The target is a cyclic-phosphate processing Receiver domain-containing protein from Planctomycetota, or possibly one domain of it: MTSTIVILDDELDRLEAMNAVLSEELSQYKIAMFKNAPDIIAWLQDSISSAALISLDHDLFPQSEAEPDPGTGRDVADFIATQSPVCHVIIHTTNSIAAPGMEMVLNDAGWTNSRVMPFNDLEWVTTWWIREVIDHLK

The starting binder is a nanobody: QVQLVESGGALVQPGGSLRLSCAASGFTLGLFVTRWYRQAPGKEREWVAGMSYGGRYISYEDSVKGRFTISRDDARNTVYLQMNSLKPEDTAVYYCNVIRGKQYWGQGTQVTVSS

The predicted pose of the binder on its target:
């Protein structure tokens, strides 16, 4: 069974760093990357049973003024909570106000979760984040 | 005291329809995540459908998509599962599940689909 690592983040540098480290260290997994809440929710509607791990940012911004509201990582957590738990959820946001709410919703729904705090460069991806992914893969 | 009471389970023919109800007392349903589960004899309990607080997000297990609909009546503090195009494999005890700091379960209602 092929399992997928699912990522929500709108920062291209982060996504590139995540793809690089996952391709090197976890090449047996598919990677699905999304920049807005509606797109990841649509994918999860059909495919959540194949998710090996979900990693969520909170704050998302439209890629242009013409794009619709991207929603937030909290929207994704609210959606996930409607379903039976299938994998661990990493919350990788600097938003210290939003992260506790995401943790609470997931905890109440029985979804295991943990937090990885980004910092200014991308070192957190190849150090803290990748270790958390490896430690919690189903 | 928090209570969930399922009702509406019955014996129906294949292709038939049935509406299950889950009435809640002791709390306001619409403030919490509500899920339906089912358990067939000899099988593990499986998730069927879910609704987020406020009803913003609704999700269904693949085998019931297009046939089952979850809804809520806030005035009656009741969540429903409308089941259409019923099949023998839908035979199970159906459970209401609410997440309110912990998970609460009703006692279940039996649905049997048989000719």

Numbering is sequential along each chain and follows no antibody scheme. All structures and binding effects here are computed and await experimental testing.

The site comprises the target's helical stretch from Asp75 to Thr82, the following loop, and patches around Gln45 and Asp108. From the binder's CDR2, Tyr57 and Ser59 cover the helix and Arg56 pairs with target Asp75. Arg35 of CDR1 and framework residues Tyr37 and Trp47 meet the loop, while Ile99 of CDR3 rests against target Asp108 and Ala109. Every swap is made in the template, the best binder so far.

## Position 35

Glutamine in place of Arg35 is notable because it greatly impairs predicted binding. The arginine lies against target Thr82 and hydrogen-bonds to the Gln83 backbone. Glutamine, shorter and uncharged, may not span that gap, and the variant has no reliable pose.

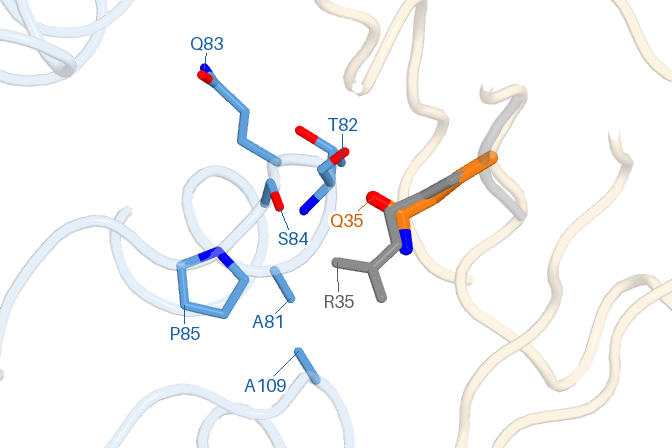
Glutamine (orange) in place of Arg35 (gray), overlaid on the template's pose near target Thr82 and Gln83 (blue). These views use one predicted model apiece and draw its polar contacts as dashes; the discussion ignores those that don't recur across predictions.

## Positions 35 and 57

Leucine in place of Arg35 and tryptophan in place of Tyr57 yield a binder predicted to grip far less firmly than the template. Leucine cannot make arginine's hydrogen bond, and tryptophan lacks the hydroxyl that bonds to target Asp75. Either swap could be responsible.

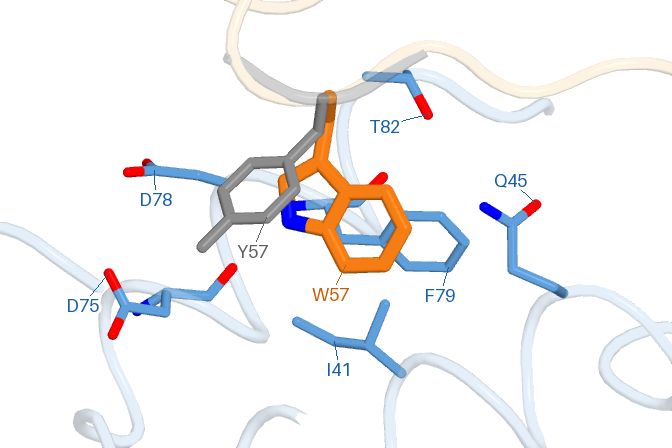
Tryptophan in place of Tyr57, overlaid on the template's pose near target Ile41, Asp75 and Phe79.

## Position 101

Tyrosine in place of Gly101 probably makes a worse binder, by prediction. The glycine only grazes target Asp108. A ring may crowd this edge or restrict the loop, but the variant's placement is too uncertain to tell.

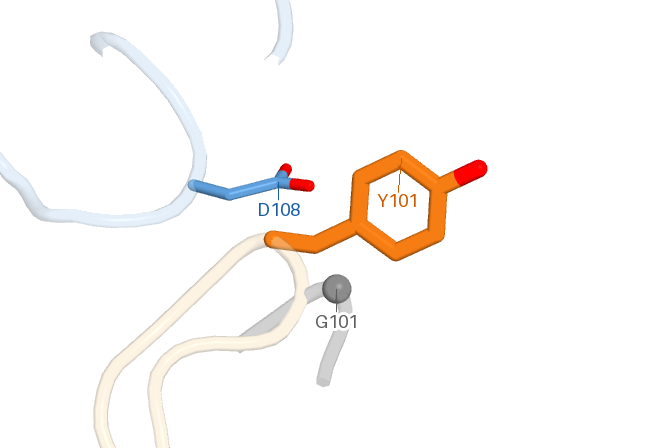
Tyrosine in place of Gly101, beside target Asp108.

## Position 50

With asparagine in place of Gly50, the binder is expected to prove far inferior. The glycine sits just within reach of target Thr82, so there may be little room for a side chain.

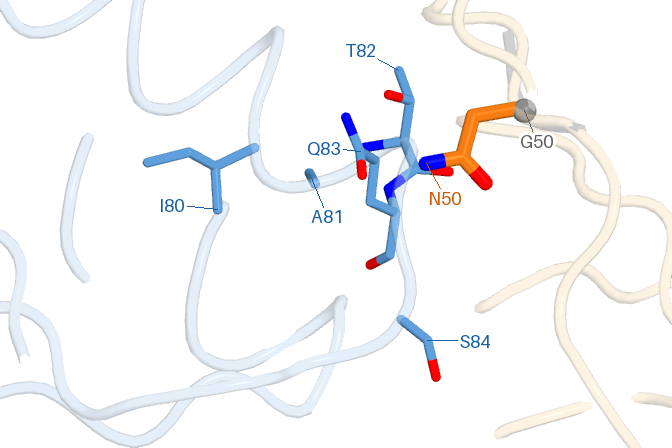
Asparagine in place of Gly50, overlaid on the template's pose near target Ala81, Thr82 and Gln83.

## Position 53

Lysine in place of Tyr53 merits attention because it improves predicted binding. The tyrosine hydrogen-bonds to target Arg74, whereas lysine brings a like charge close to it. That would ordinarily be unfavorable, so the contacts do not explain the gain. This variant becomes the template.

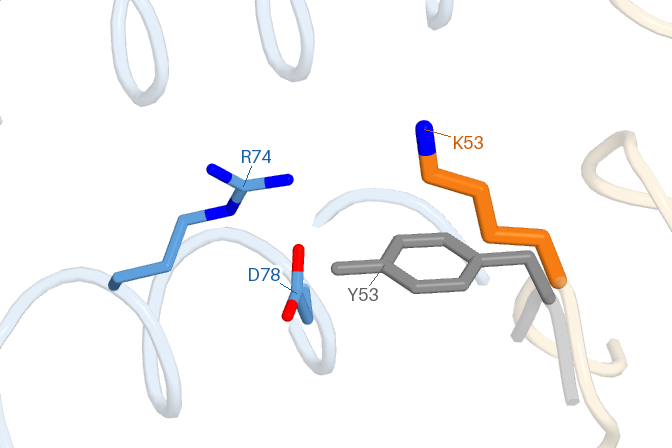
Lysine in place of Tyr53, near target Arg74 and Asp78.

## Positions 57 and 59

Leucine in place of Tyr57 and valine in place of Ser59 give a much weaker modelled grip. The tyrosine spreads across target Ile41, Asp75, Asp78 and Phe79, while the serine fits against Phe79 and Gln83 and hydrogen-bonds to Thr82. A flat ring and a hydrogen bond are removed together, so their costs cannot be separated.

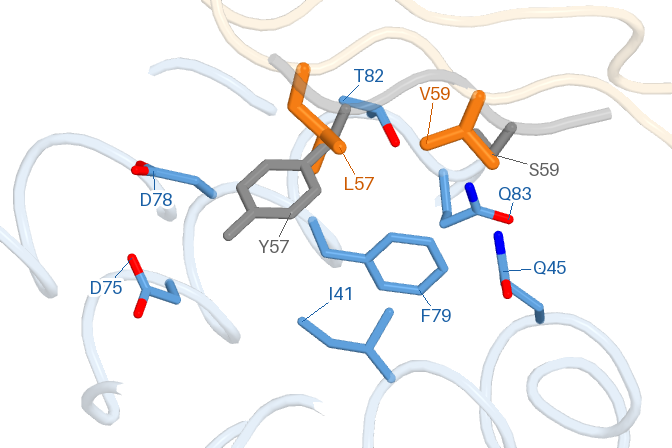
Leucine in place of Tyr57 and valine in place of Ser59, near target Ile41, Phe79 and Thr82.

## Position 35

Histidine in place of Arg35 is computed to give what is probably a much worse binder. Like glutamine, histidine can form hydrogen bonds, but it is shorter than arginine and mostly neutral. Engaging the target's Gln83 backbone therefore seems to require reach, charge or both.

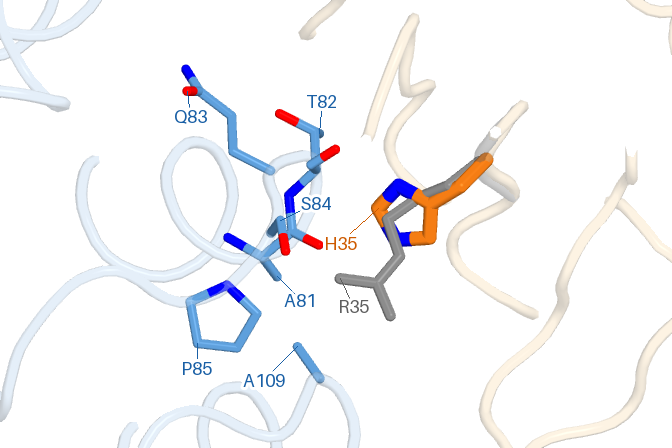
Histidine in place of Arg35, overlaid on the template's pose near target Thr82, Gln83 and Ala109.

## Position 58

With valine in place of Ile58, the binder is predicted to be roughly equivalent. Both residues merely brush target Gln45 and Phe79, which may be why one carbon fewer matters little. The template keeps isoleucine.

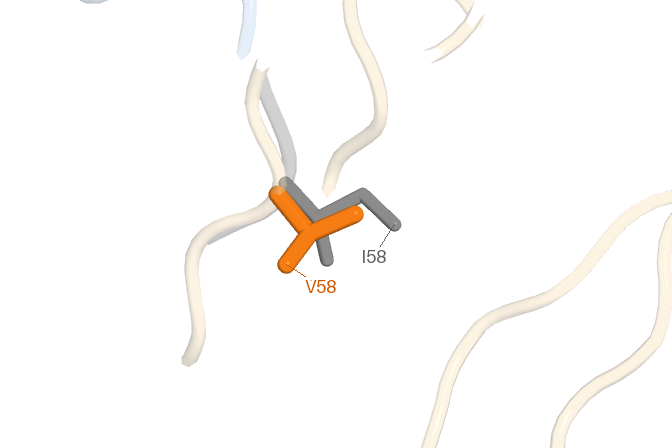
Valine in place of Ile58, with no target residue near enough to draw.

## Position 59

Arginine in place of Ser59 is instructive because it severely impairs modelled binding. Serine's hydroxyl bonds to target Thr82 beside Phe79 and Gln83. A long, charged side chain probably cannot fit this niche, and no convincing complex emerges.

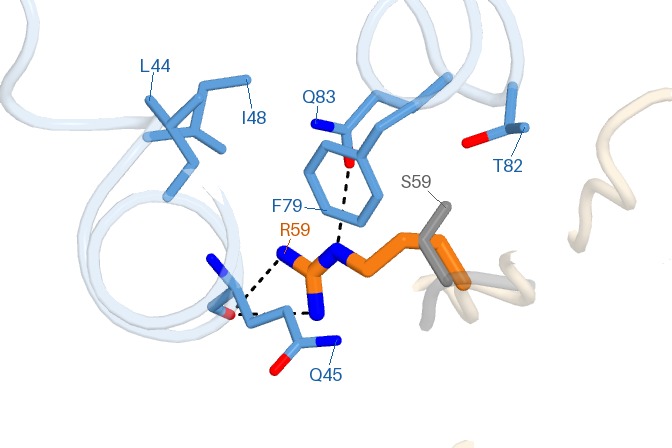
Arginine in place of Ser59, near target Gln45, Phe79, Thr82 and Gln83.

## Positions 59 and 101

Threonine in place of Ser59 and tyrosine in place of Gly101 yield a binder expected to hold far less firmly. Threonine retains a hydroxyl for target Thr82, though its added methyl may crowd the contact. The tyrosine near target Asp108 is already unfavorable alone in the earlier template, so threonine's share is uncertain.

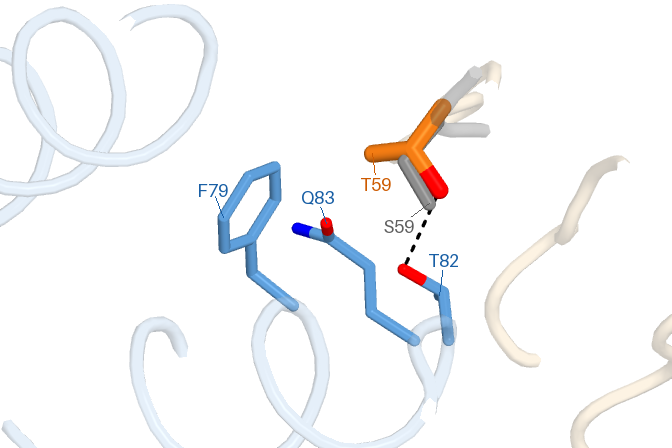
Threonine in place of Ser59, near target Phe79, Thr82 and Gln83.

## Position 52

For proline in place of Ser52, the prediction is a much poorer binder. The serine has only glancing contact with target Asp78 and Thr82. Proline removes a backbone hydrogen-bond donor and constrains the chain, and so may distort CDR2.

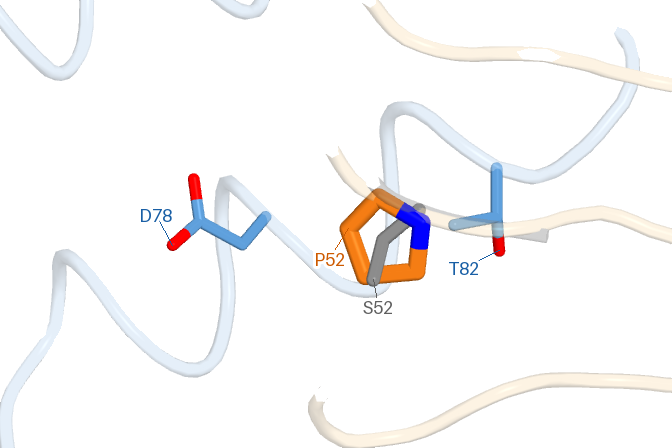
Proline in place of Ser52, near target Asp78 and Thr82.

## Position 32

With alanine in place of Phe32, the binder is expected to prove superior. Neither residue contacts the target consistently, so the interface offers no direct explanation. Removing the ring may let CDR1 settle differently. Ala32 joins Lys53 in the template.

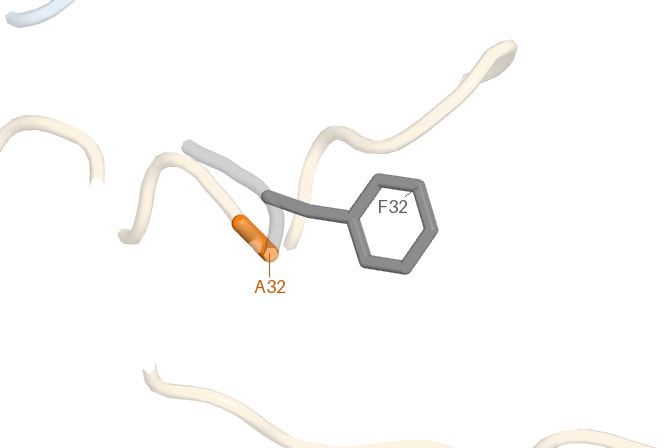
Alanine in place of Phe32, with no target residue near enough to draw.

## Positions 30 and 57

Serine in place of Gly30 with phenylalanine in place of Tyr57 is of interest because it leaves predicted binding about the same. Position 30 makes no lasting contact either way. Phenylalanine covers target Ile41, Asp75, Asp78 and Phe79 as tyrosine does, suggesting that the hydroxyl is dispensable. The template is unchanged.

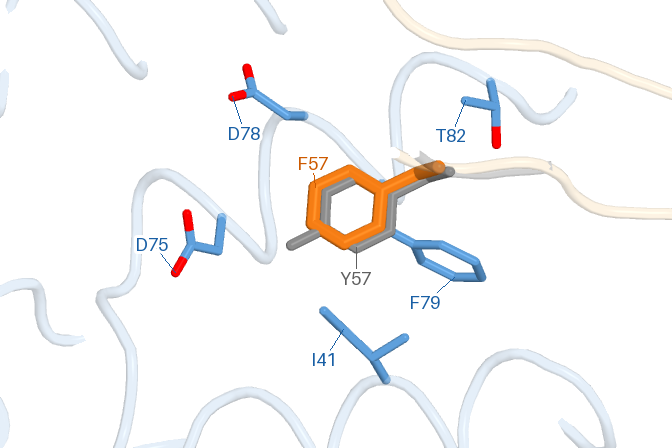
Phenylalanine in place of Tyr57, near target Ile41, Asp75, Asp78 and Phe79.

## Positions 31 and 57

Aspartate in place of Leu31 and phenylalanine in place of Tyr57 yield a firmer predicted grip. The ring keeps its contacts, and neither residue at 31 engages the target steadily, so contacts leave the gain unexplained. The preceding variant points toward aspartate as the cause, but that swap is not tested alone. Both swaps enter the template.

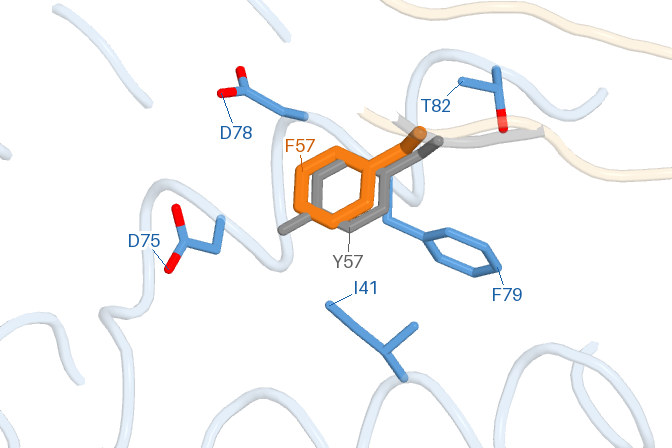
Phenylalanine in place of Tyr57, with target Ile41, Phe79 and Thr82 nearby.

## Positions 56 and 57

Asparagine in place of both Arg56 and Phe57 probably makes a far worse binder, as modelled. The arginine forms a salt bridge with target Asp75, and the ring lies on Ile41, Asp75, Asp78 and Phe79. Small neutral amides supply neither charge nor a broad nonpolar face, and either loss could explain the result.

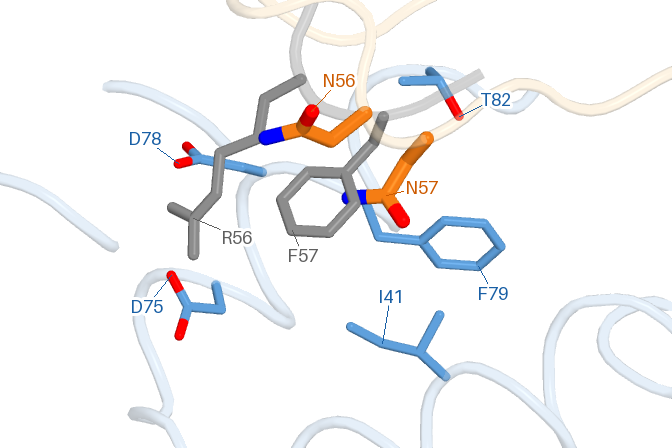
Asparagine in place of Arg56 and Phe57, near target Ile41, Asp75 and Phe79.

## Position 52

With glutamine in place of Ser52, the binder is predicted to be markedly inferior, with no dependable pose. Since flexible glutamine and rigid proline both fare badly, serine's small size or its role in shaping the loop may matter more than its faint contact with target Asp78 and Thr82.

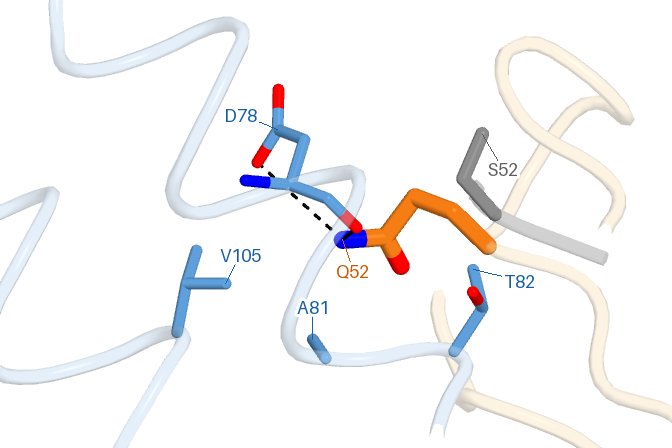
Glutamine in place of Ser52, near target Asp78, Ala81 and Thr82.

## Positions 59 and 103

Isoleucine in place of both Ser59 and Gln103 deserves note because it sharply reduces computed binding. The serine hydrogen-bonds to target Thr82, and the glutamine to the backbone of target Ala109. Isoleucine's side chain can do neither, though the two effects are not isolated.

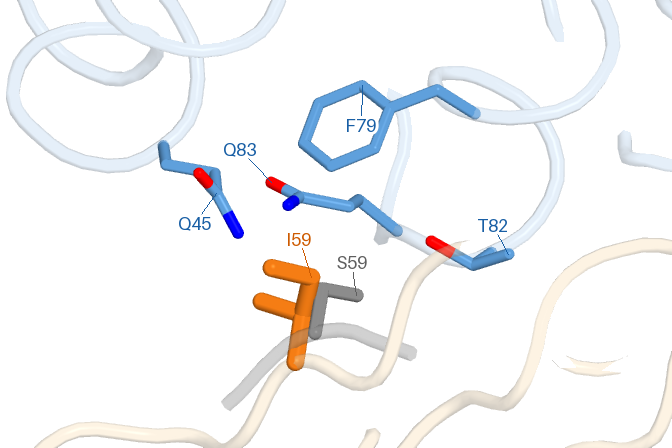
Isoleucine in place of Ser59, near target Phe79, Thr82 and Gln83.

## The resulting design

The best design has aspartate in place of Leu31, alanine in place of Phe32, lysine in place of Tyr53 and phenylalanine in place of Tyr57. It is predicted to bind far better than the starting nanobody, through a confidently modelled interface.

Its sequence is: QVQLVESGGALVQPGGSLRLSCAASGFTLGDAVTRWYRQAPGKEREWVAGMSKGGRFISYEDSVKGRFTISRDDARNTVYLQMNSLKPEDTAVYYCNVIRGKQYWGQGTQVTVSS

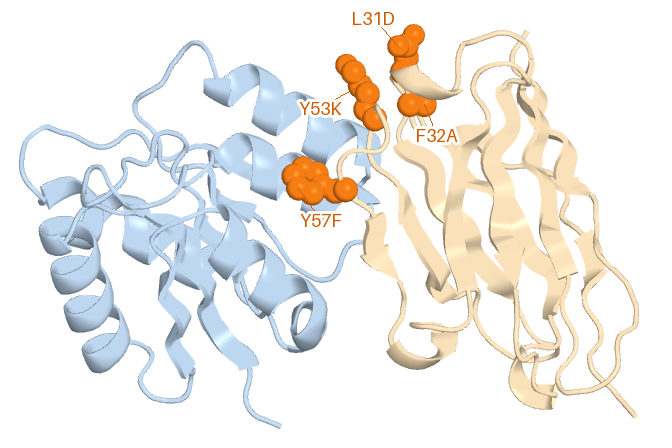
The final complex, with the target pale blue, the binder pale orange and side chains that differ from the start as orange spheres.

The predictions favor a binder with an aromatic ring at 57 over target Ile41 and Phe79, a small hydroxyl-bearing serine at 59 for target Thr82, and a long, cationic arginine at 35, which in the final model reaches the backbones of target Gln83 and Ala109. The binder's Arg56 and Lys65 complement target Asp75 and Asp46, while its Val33, Tyr37, Trp47, Ile99 and Gln103 add packing and hydrogen bonds, although none of these is varied alone.

The predictions disfavor shorter side chains at binder position 35, added bulk at 50, 52, 59 or 101, and proline at 52. Variants lacking the ring at 57 also fare poorly, always alongside another swap. The favored designs preserve the central contacts and vary the periphery, at positions 31, 32 and 53, where direct contacts do not account for the gains.